Q: The target is an F-box domain-containing protein from Rotaria: MENSYFQLNDLPDEILMIILKNMTNVTVLFSLMGVNKRLNKIVHDGTFTSYLTFLVCSSDSSVHPYCDSIIDRFCLQILPSIHHKIQWLNLEASSMKRILFATDYPNLSGLGLYNVDDKTVKYVFNEEREGQCHVYSYPYTMQHYHGITNNFSGGLFEYVYEVSLFDELPLEHEFFLRISQSFPFMTRLSLTNNKPQNDKLCRRLNDNDHNLSVIKYLHLSELILYNAHDDYIEQFLVDTKTHLQNDIYLSIKYESLERVTHNFNRNTTRINCAKLSCIYFVRKPEFLPNLSNYFPHAEIC

The starting minibinder is: SYSVTVVFYDDGTTTLKISSSDYPDISLVVDAIYDEDGNIVPKISLDFYDEDGNLVKRAESYNELDEEDDEKYKELLEDLASQ

In silico complex, binder last:
């Protein structure tokens, strides 16, 4: 008796690819892994295994986990079978620990963290867990929420090239020192924080005593600060706080850069500003003054 | 040309509809939904439309297709595969 129902296996590969490429890779793997030899071979391809997103984005942009049964099957069956193929994970806080502890990820190059709280960050980056974590973000095509918070306990992540920082609480100089030490090969840093730093108010009694290390980002080439309070722009541009490398791309609001550089005259930001090769103004003003004296090597992008 | 409409539901299920402007009287529908064992499995159906765009028929099996329906299905697949 022939099967009368329409089946995916009846479709040409070209049609299957239209269908599968318009689903999430989690849905593709969960639905089709192990169904038959043909479909199993298709879904084991890097197209469907390399980038996994374990969250659902609702129409109001809120982020939710998949249900427990889906996460359970991935953790017990699917992830162990493809762990070597996974290059990027996008994780939601409630399932993050289960997924990260389900197997090792020897080829992971990027990690997106959504709705992360303080306790979850400590578990993920606990010093007892040896592993490699890559945070890579090249262009986001989905509404997602990325961040590492104040409670980042550290670790060494030699293969992470891109770091996204977010907190609703102030981030202090010591936090950025931990970031620079944890991600020595970081090439791109993005920061979102609208809260001023506290060190102007309660901790920096003896700045002249040099009790703070000047932070070096040895491989940093892109700095994304258009969602950052001025204090964080100072954190990266003031030469007693940070020494930048040459050829830096800076994404920033014009008014923020104008304030921090004291209308492009401030001496303590001059050295780092001379290292900029491109400045992108997110809301570019209609008239720009001549900036070439303060930014001698920068193109305005 | 063709278009794809995708809905991602909060429970992790998905509905996908593929339409061709050259064959507006038929669409390919894929529902990735839960089975009795809690697996998400794809279910294929065909939606047939009249000249006004009203849904006339939803078929889930070859037994539900007459000869004209079967030819429309084959033409849709050939069109989509050529793009």
């Amino acid at each position: 008796m022939e099967n009368s129902y329409f089946q995916l296996n009846d479709l040409p590969d070209e049609i299957l690819m239209i269908i599968l490429k318009n689903m999430t890779n989690v849905t593709v793997l969960f639905s089709l892994m192990g169904v038959n030899k043909r479909l199993n071979k298709i879904v084991h391809d890097g197209t469907f295994t390399s980038y996994l997103t374990f969250l659902v984005c609702s129409s109001d942009s809120s982020v939710h986990p998949y249900c427990d049964s889906i996460i359970d099957r991935f953790c017990l069956q699917i992830l162990p079978s493809i762990h070597h193929k996974i290059q990027w994970l996008n994780l939601e806080a409630s399932s993050m620990k289960r997924i990260l502890f389900a197997t090792d990820y020897p080829n992971l190059s990027g990690l997106g963290l959504y709705n992360v709280d303080d306790k979850t960050v400590k578990y993920v980056f606990n010093e007892e867990r040896e592993g490699q974590c890559h945070v890579y973000s090249y262009p986001y095509t989905m509404q997602h929420y990325h961040g590492i918070t104040n409670n980042f306990s550290g670790g060494l992540f030699e293969y992470v090239y891109e770091v996204s920082l977010f907190d609703e609480l102030p981030l202090e100089h010591e936090f950025f020192l931990r970031i620079s030490q944890s991600f020595p090969f970081m090439t791109r840093l993005s920061l979102t924080n609208n809260k001023p730093q506290n060190d102007k108010l309660c901790r920096r009694l003896n700045d002249n005593d040099h009790n703070l290390s000047v932070i070096k980002y040895l491989h940093l080439s892109e700095l994304i600060l258009y969602n950052a309070h001025d204090d964080y722009i100072e954190q990266f541009l003031v030469d007693t706080k940070t020494h930048l490398q040459n050829d830096i791309y800076l994404s920033i609001k014009y008014e923020s850069l104008e304030r921090v550089t004291h209308n492009f005259n401030r001496n303590t930001t001059r050295i780092n500003c001379a290292k900029l090769s491109c400045i992108y103004f997110v809301r570019k003003p209609e008239f720009l003054p001549n900036l070439s004296n303060y930014f001698p090597h920068a193109e305005i992008c | 040309s063709y278009s794809v409409t995708v809905v991602f539901y909060d429970d992790g299920t998905t509905t996908l509809k593929i339409s061709s402007s050259d064959y507006p009287d038929i669409s390919l529908v894929v529902d990735a939904i839960y089975d009795e064992d809690g697996n998400i499995v794809p279910k294929i159906s065909l939606d047939f439309y009249d000249e006004d765009g009203n849904l006339v028929k939803r078929a889930e099996s070859y037994n539900e297709l007459d000869e004209e329906d079967d030819e429309k299905y084959k033409e849709l697949l050939e069109d989509l595969a050529s793009q």

All structures and binding effects here are computed, not measured.

The first mutant changes the binder's I to M at position 44, S to F at 61 and L to D at 65. I44 touches target F6, Q7 and L8, S61 touches target S4 and Y5, and L65 also meets F6. Does this leave binding unchanged?

A: No, predicted binding drops sharply, so the start remains the working design. No reliable pose emerges, but a charge beside target F6 may be costly.

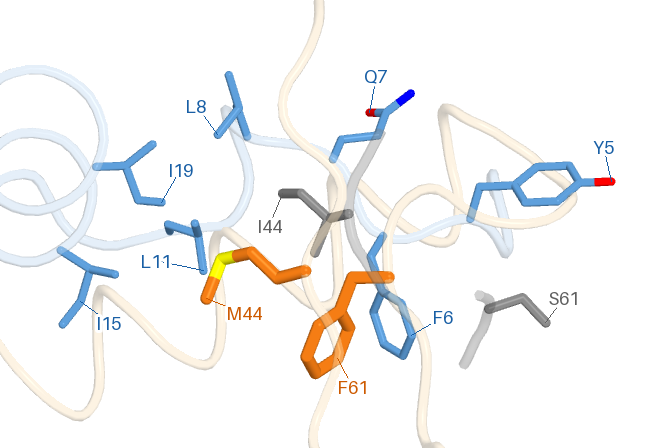
Substitutions I to M at 44 and S to F at 61, overlaid near target Y5, F6 and L8, with old side chains gray, new ones orange and target residues blue. In every panel, a dashed line is a polar contact in that particular model; the text counts only contacts that most of the models share.

Q: Binder N39 grazes target F30, I40 touches target I70 and hydrogen-bonds through its backbone to S31, and E60 pairs backbones with target F6. Are N to E at position 39, I to Y at 40 and E to W at 60 likely to hurt?

A: No, predicted binding stays about the same, and they are not kept. In a shifted pose, Y40 meets target L8, S31 and L32. W60 retains the backbone bond, which needs no particular side chain.

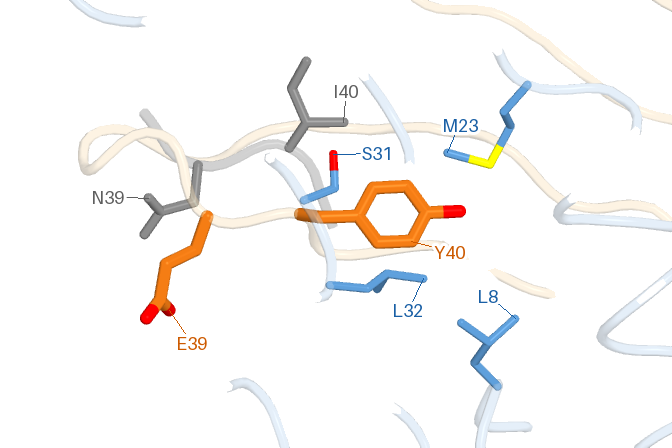
I to Y at 40 and N to E at 39, with target L8, S31 and L32.

Q: Do L to I at position 28, I to F at 40 and A to V at 59 do anything to binding? Besides I40's contacts, L28 brushes target I15 and I19, and A59 brushes target F6.

A: Not really, they are predicted neutral and left behind. The pose shifts, with F40 against target M23 and T27, and V59 against target F6. Position 40 seems to tolerate aromatic rings.

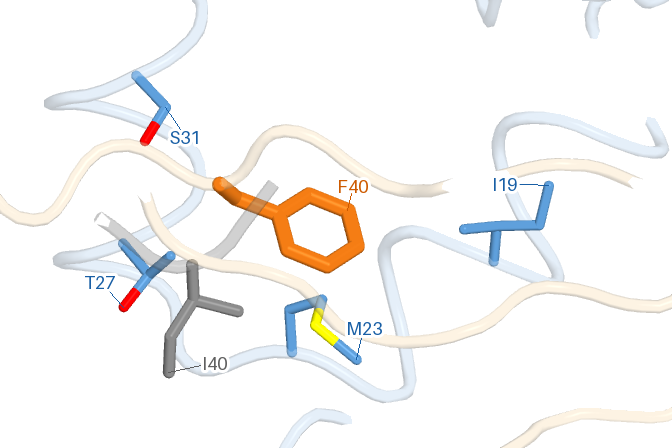
I to F at 40, with target M23, T27 and S31.

Q: Are D to E at position 25 and Y to F at 34 an upgrade? Neither old residue steadily touches the target.

A: Yes, a predicted upgrade, and this becomes the working design. Binder P42 gains contact with target S31, but neither new residue makes steady contact, so the cause is unclear.

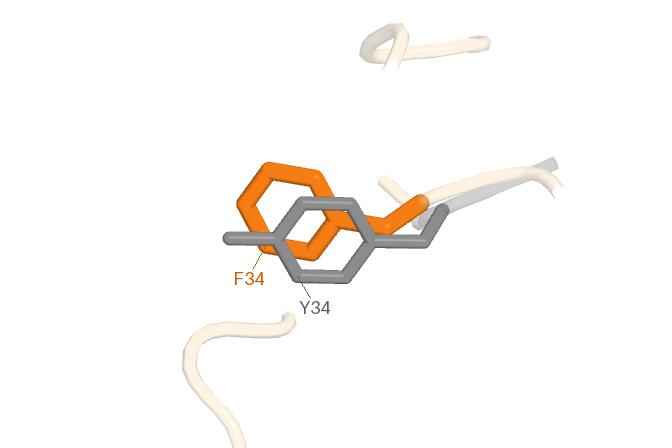
Y to F at binder position 34.

Q: Do P to Q at position 42 and L to Y at 46 leave binding unchanged? P42 rests against target L8 and S31, and L46 against target F6.

A: No, modelled binding falls steeply. Q42 hydrogen-bonds to S31 but leaves L8. Y46 still meets F6, while binder L65 and Y73 lose it as the pose shifts. Lost hydrophobic packing may outweigh the new bond.

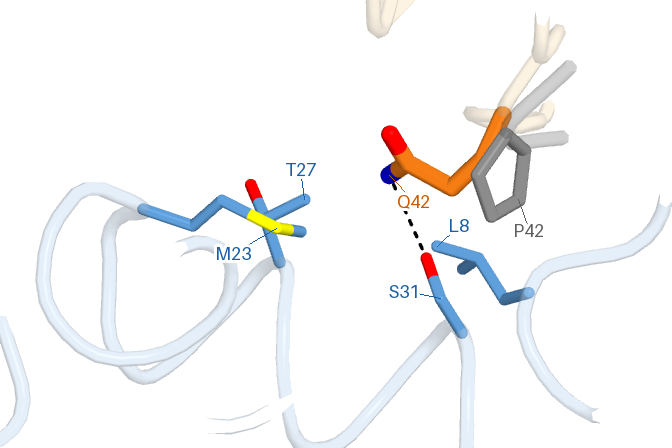
P to Q at 42, with target L8 and S31.

Q: Are N to S at position 63 and L to G at 80 likely to hurt? N63 skims target S4, and L80 lies against target I15.

A: Yes, they are predicted to hurt. The pose shifts, S63 has no steady contact, and G80 only grazes target E14. Glycine removes packing against I15 and may loosen the binder's helix.

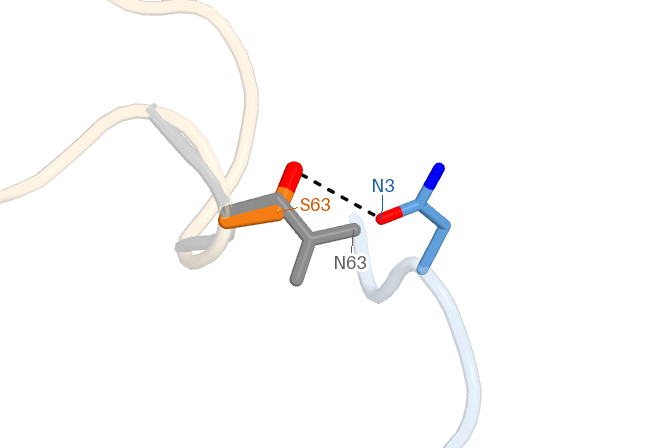
N to S at 63, with target N3.

Q: Do I to R at position 40, L to A at 80 and A to G at 81 do anything? I40 contacts target T27, S31 and I70, L80 meets target I15, and A81 brushes target P12, E14 and I15.

A: Yes, they greatly weaken predicted binding, leaving no trustworthy pose. Charge at 40 and a pared-down helix face are both plausible causes.

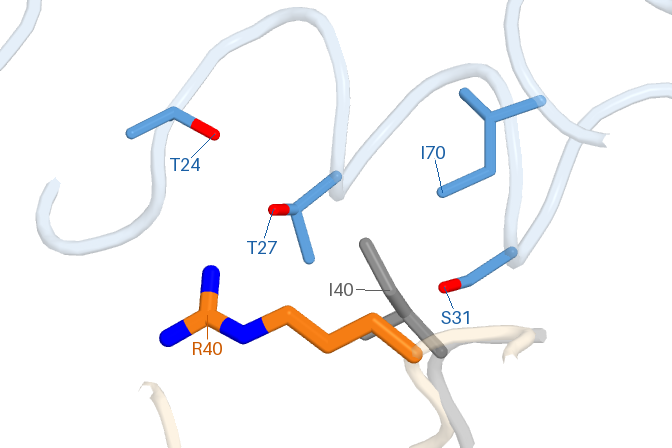
I to R at 40, overlaid near target T27, S31 and I70.

Q: Are I to V at position 44 and Y to A at 73 an upgrade? Both old residues touch target F6, and I44 also reaches Q7 and L8.

A: No, a large predicted downgrade. V44 keeps F6 and L8 but loses Q7, and A73 has no lasting contact. The smaller side chains probably leave this target loop poorly covered.

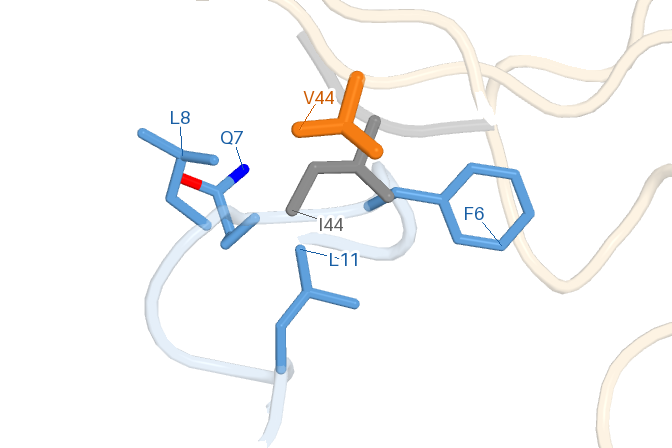
I to V at 44, with target F6, Q7 and L8.

Q: Do S to W at position 61 and N to H at 63 leave binding unchanged? S61 sits against target S4 and Y5, and N63 just reaches S4.

A: No, computed binding goes far down. With no dependable pose, contacts cannot explain it, though tryptophan may crowd the loop.

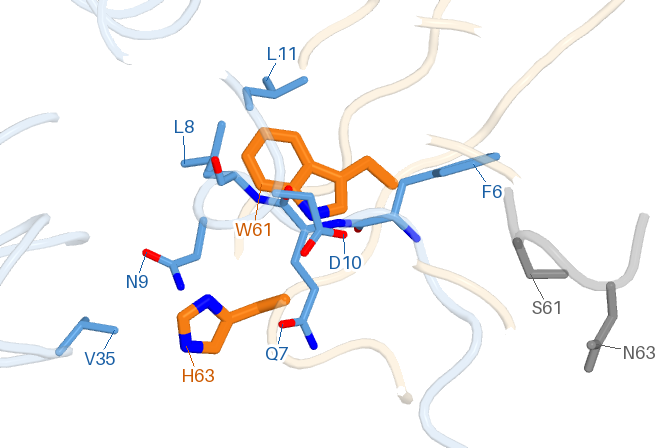
S to W at 61 and N to H at 63, overlaid near target F6, Q7 and D10.

Q: Are A to S at position 59, E to P at 60 and Y to F at 62 likely to hurt? A59 grazes target F6, and E60 pairs with its backbone. Y62 pairs backbones with target S4, touches S4, Y5 and F6, and hydrogen-bonds to target D10.

A: Yes, the predicted harm is large, and the pose is uncertain. Proline lacks a backbone NH and phenylalanine lacks tyrosine's hydroxyl, so either could break hydrogen bonds.

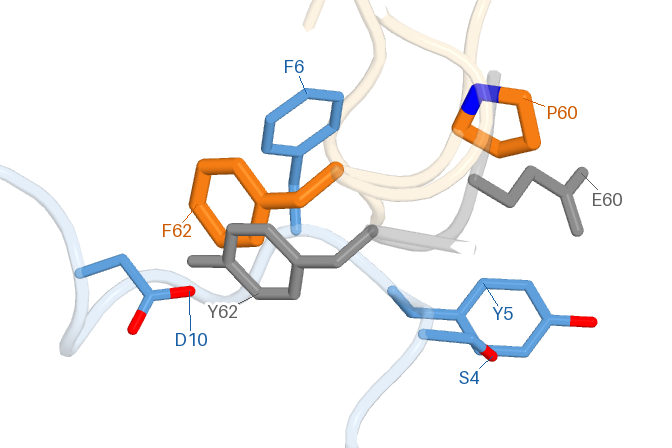
Y to F at 62 and E to P at 60, with target S4, F6 and D10.

Q: Do L to N at position 16 and S to T at 61 do anything? L16 touches target I19 and N22, and S61 target S4 and Y5.

A: Yes, they weaken predicted binding. T61 preserves its contacts, whereas N16 only skims target N22 and M23, suggesting that lost hydrophobic packing matters.

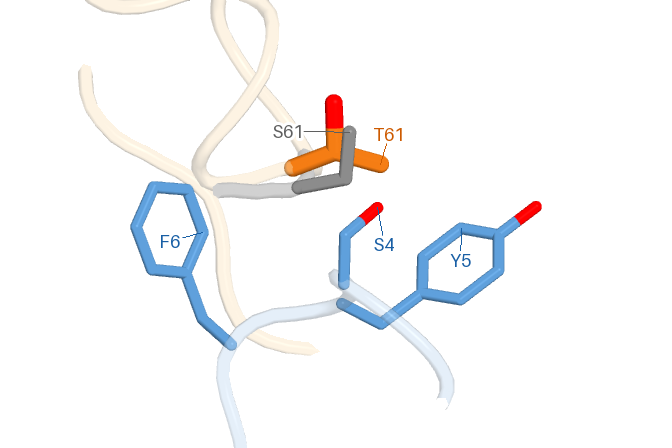
S to T at 61, with target S4, Y5 and F6.

Q: Are V to Q at position 4 and Y to L at 73 an upgrade? V4 meets target N22 and N198, and Y73 target F6.

A: No, a steep modelled downgrade. Q4 touches target I18 and hydrogen-bonds to both asparagines, but L73 loses F6. As with alanine there, the missing ring may be responsible, though neither mutant isolates it.

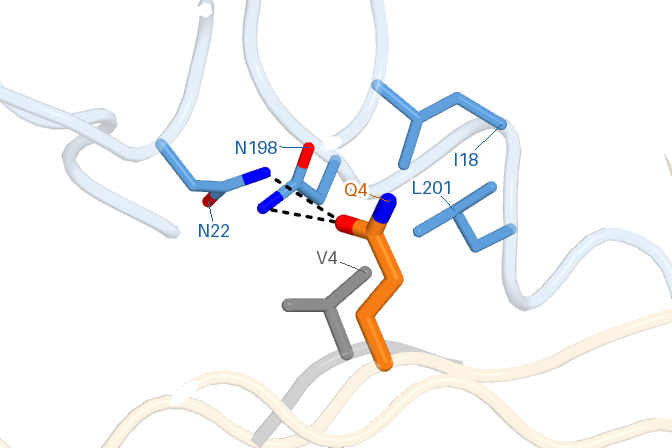
V to Q at 4, with target I18, N22 and N198.

Q: Do T to Q at position 14, S to A at 27 and P to L at 42 leave binding unchanged? Only P42 has steady contacts, with target L8 and S31.

A: No, predicted binding rises greatly, making this the working design. L42 keeps those contacts and adds target M23 and L32. Q14 touches M23 and hydrogen-bonds to target T27 and the T24 backbone, while A27 makes no steady contact. Binder L16 and V30 also reach M23. Fuller packing there probably outweighs I40's lost bond to target S31, though no single substitution can be credited.

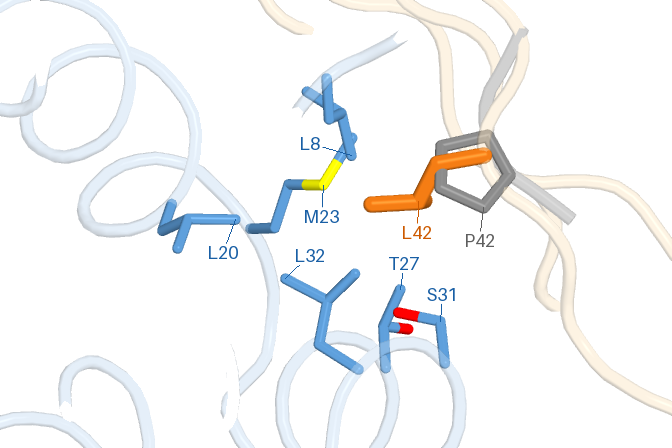
P to L at 42, with target L8, M23, S31 and L32.

Q: Are Q to F at position 14 and G to W at 38 likely to hurt? Q14 engages target M23, T24 and T27, and G38 brushes target C67, S69 and I70.

A: Yes, predicted binding suffers badly. W38 adds no firm contact. F14 touches M23 and T27 without the hydrogen bonds, and binder L16 and V30 lose M23. Glutamine may help seat this region.

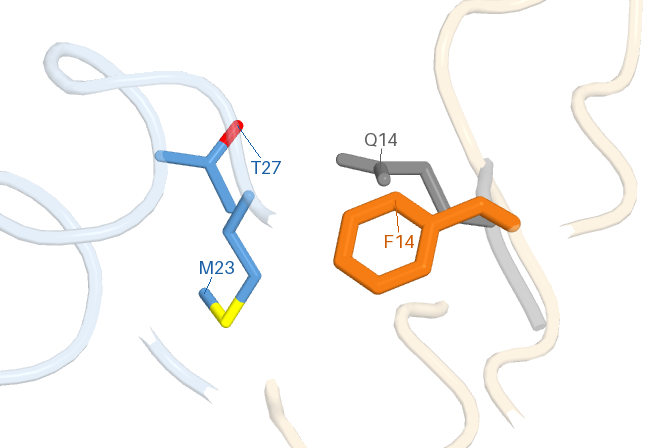
Q to F at 14, with target M23 and T27.

Q: Do I to M at position 44, Y to G at 62 and L to P at 77 do anything? I44 covers target F6 through L8, Y62 engages target S4 through F6 and D10, and L77 touches target L11 and I15.

A: Yes, they sharply weaken computed binding. M44 keeps its contacts, G62 only pairs backbones with F6, and P77 meets target P12 instead. Losing tyrosine and putting proline in a helix could both contribute.

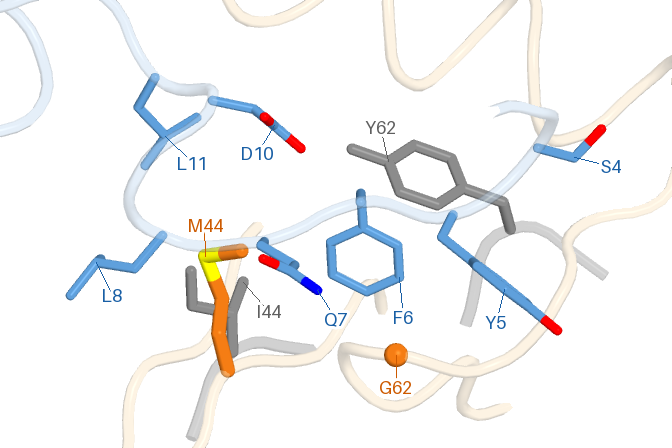
I to M at 44 and Y to G at 62, with target S4, F6, L8 and D10.

Q: Are D to L at position 11, V to A at 30 and A to E at 59 an upgrade? V30 contacts target I19 and M23, while D11 grazes target V56 and A59 target F6.

A: No, a major predicted downgrade, with a different pose. A30 keeps only I19, and binder L11 and E59 lack steady contacts. Alanine may be too short to reach M23.

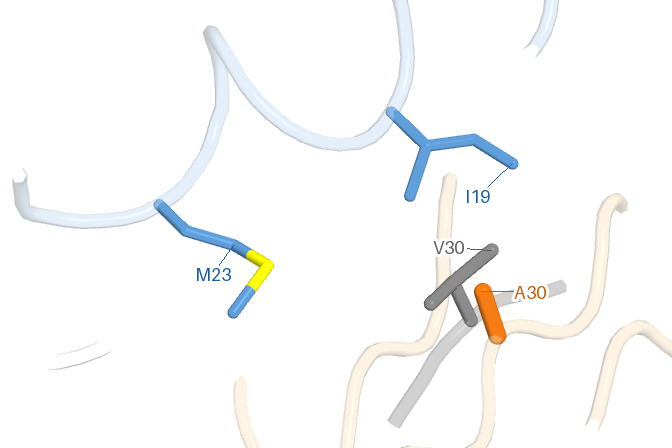
V to A at 30, with target I19 and M23.

Q: Do N to D at position 39, S to I at 61 and Y to R at 62 leave binding unchanged? N39 touches target F30, S61 target S4 and Y5, and Y62 those two plus target F6 and D10.

A: No, expected binding goes down. D39 keeps F30, I61 grazes target Q7, and R62 lies against F6 and Q7. Losing the hold on target S4, Y5 and D10 is a likely cause.

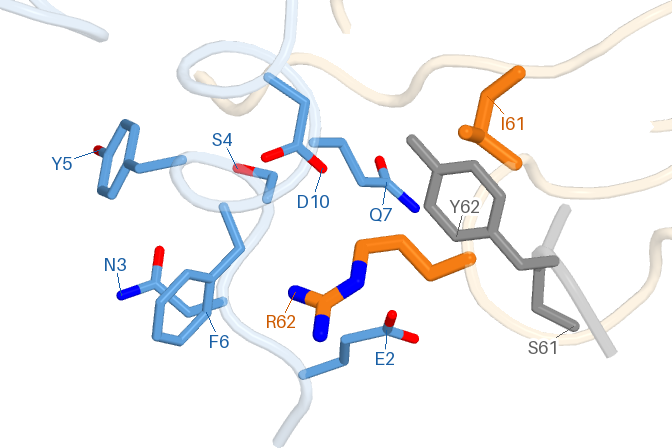
Y to R at 62 and S to I at 61, with target S4, F6, Q7 and D10.

Q: Which design comes out best?

A: The working design carrying Q14, E25, A27, F34 and L42, predicted to bind far better than the start, with a confidently modelled interface: SYSVTVVFYDDGTQTLKISSSDYPEIALVVDAIFDEDGNIVLKISLDFYDEDGNLVKRAESYNELDEEDDEKYKELLEDLASQ

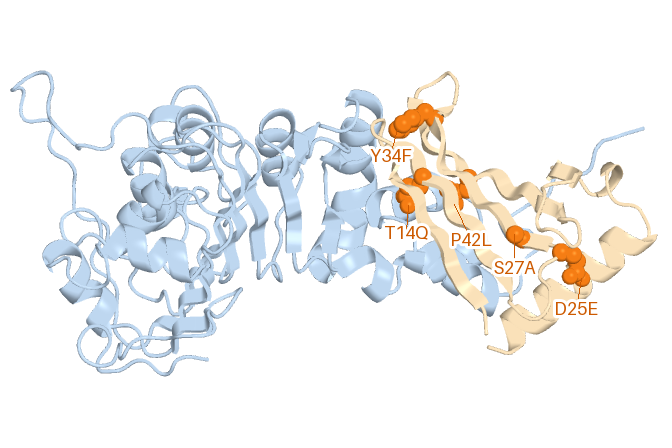
The final complex, with the target pale blue, the binder pale orange and side chains that differ from the start as orange spheres.

Q: What does this target want from a binder?

A: The predictions favor enclosing target F6 with binder I44, L46, L65 and Y73. Alongside, they favor backbone pairing at 60, a small residue at 61, and tyrosine at 62 to reach target D10.

They also favor hydrophobic side chains at binder 16, 30 and 42 around target M23, glutamine at 14 to bond with target T24 and T27, and helical leucines at 77 and 80 against target I15. Binder position 40 appears to accept isoleucine or an aromatic ring.

Because the substitutions come in groups, these individual roles are inferences. Overall, the predictions argue against shrinking the packing residues or making them polar, adding bulk at 61, and putting proline in the paired loop or the helix.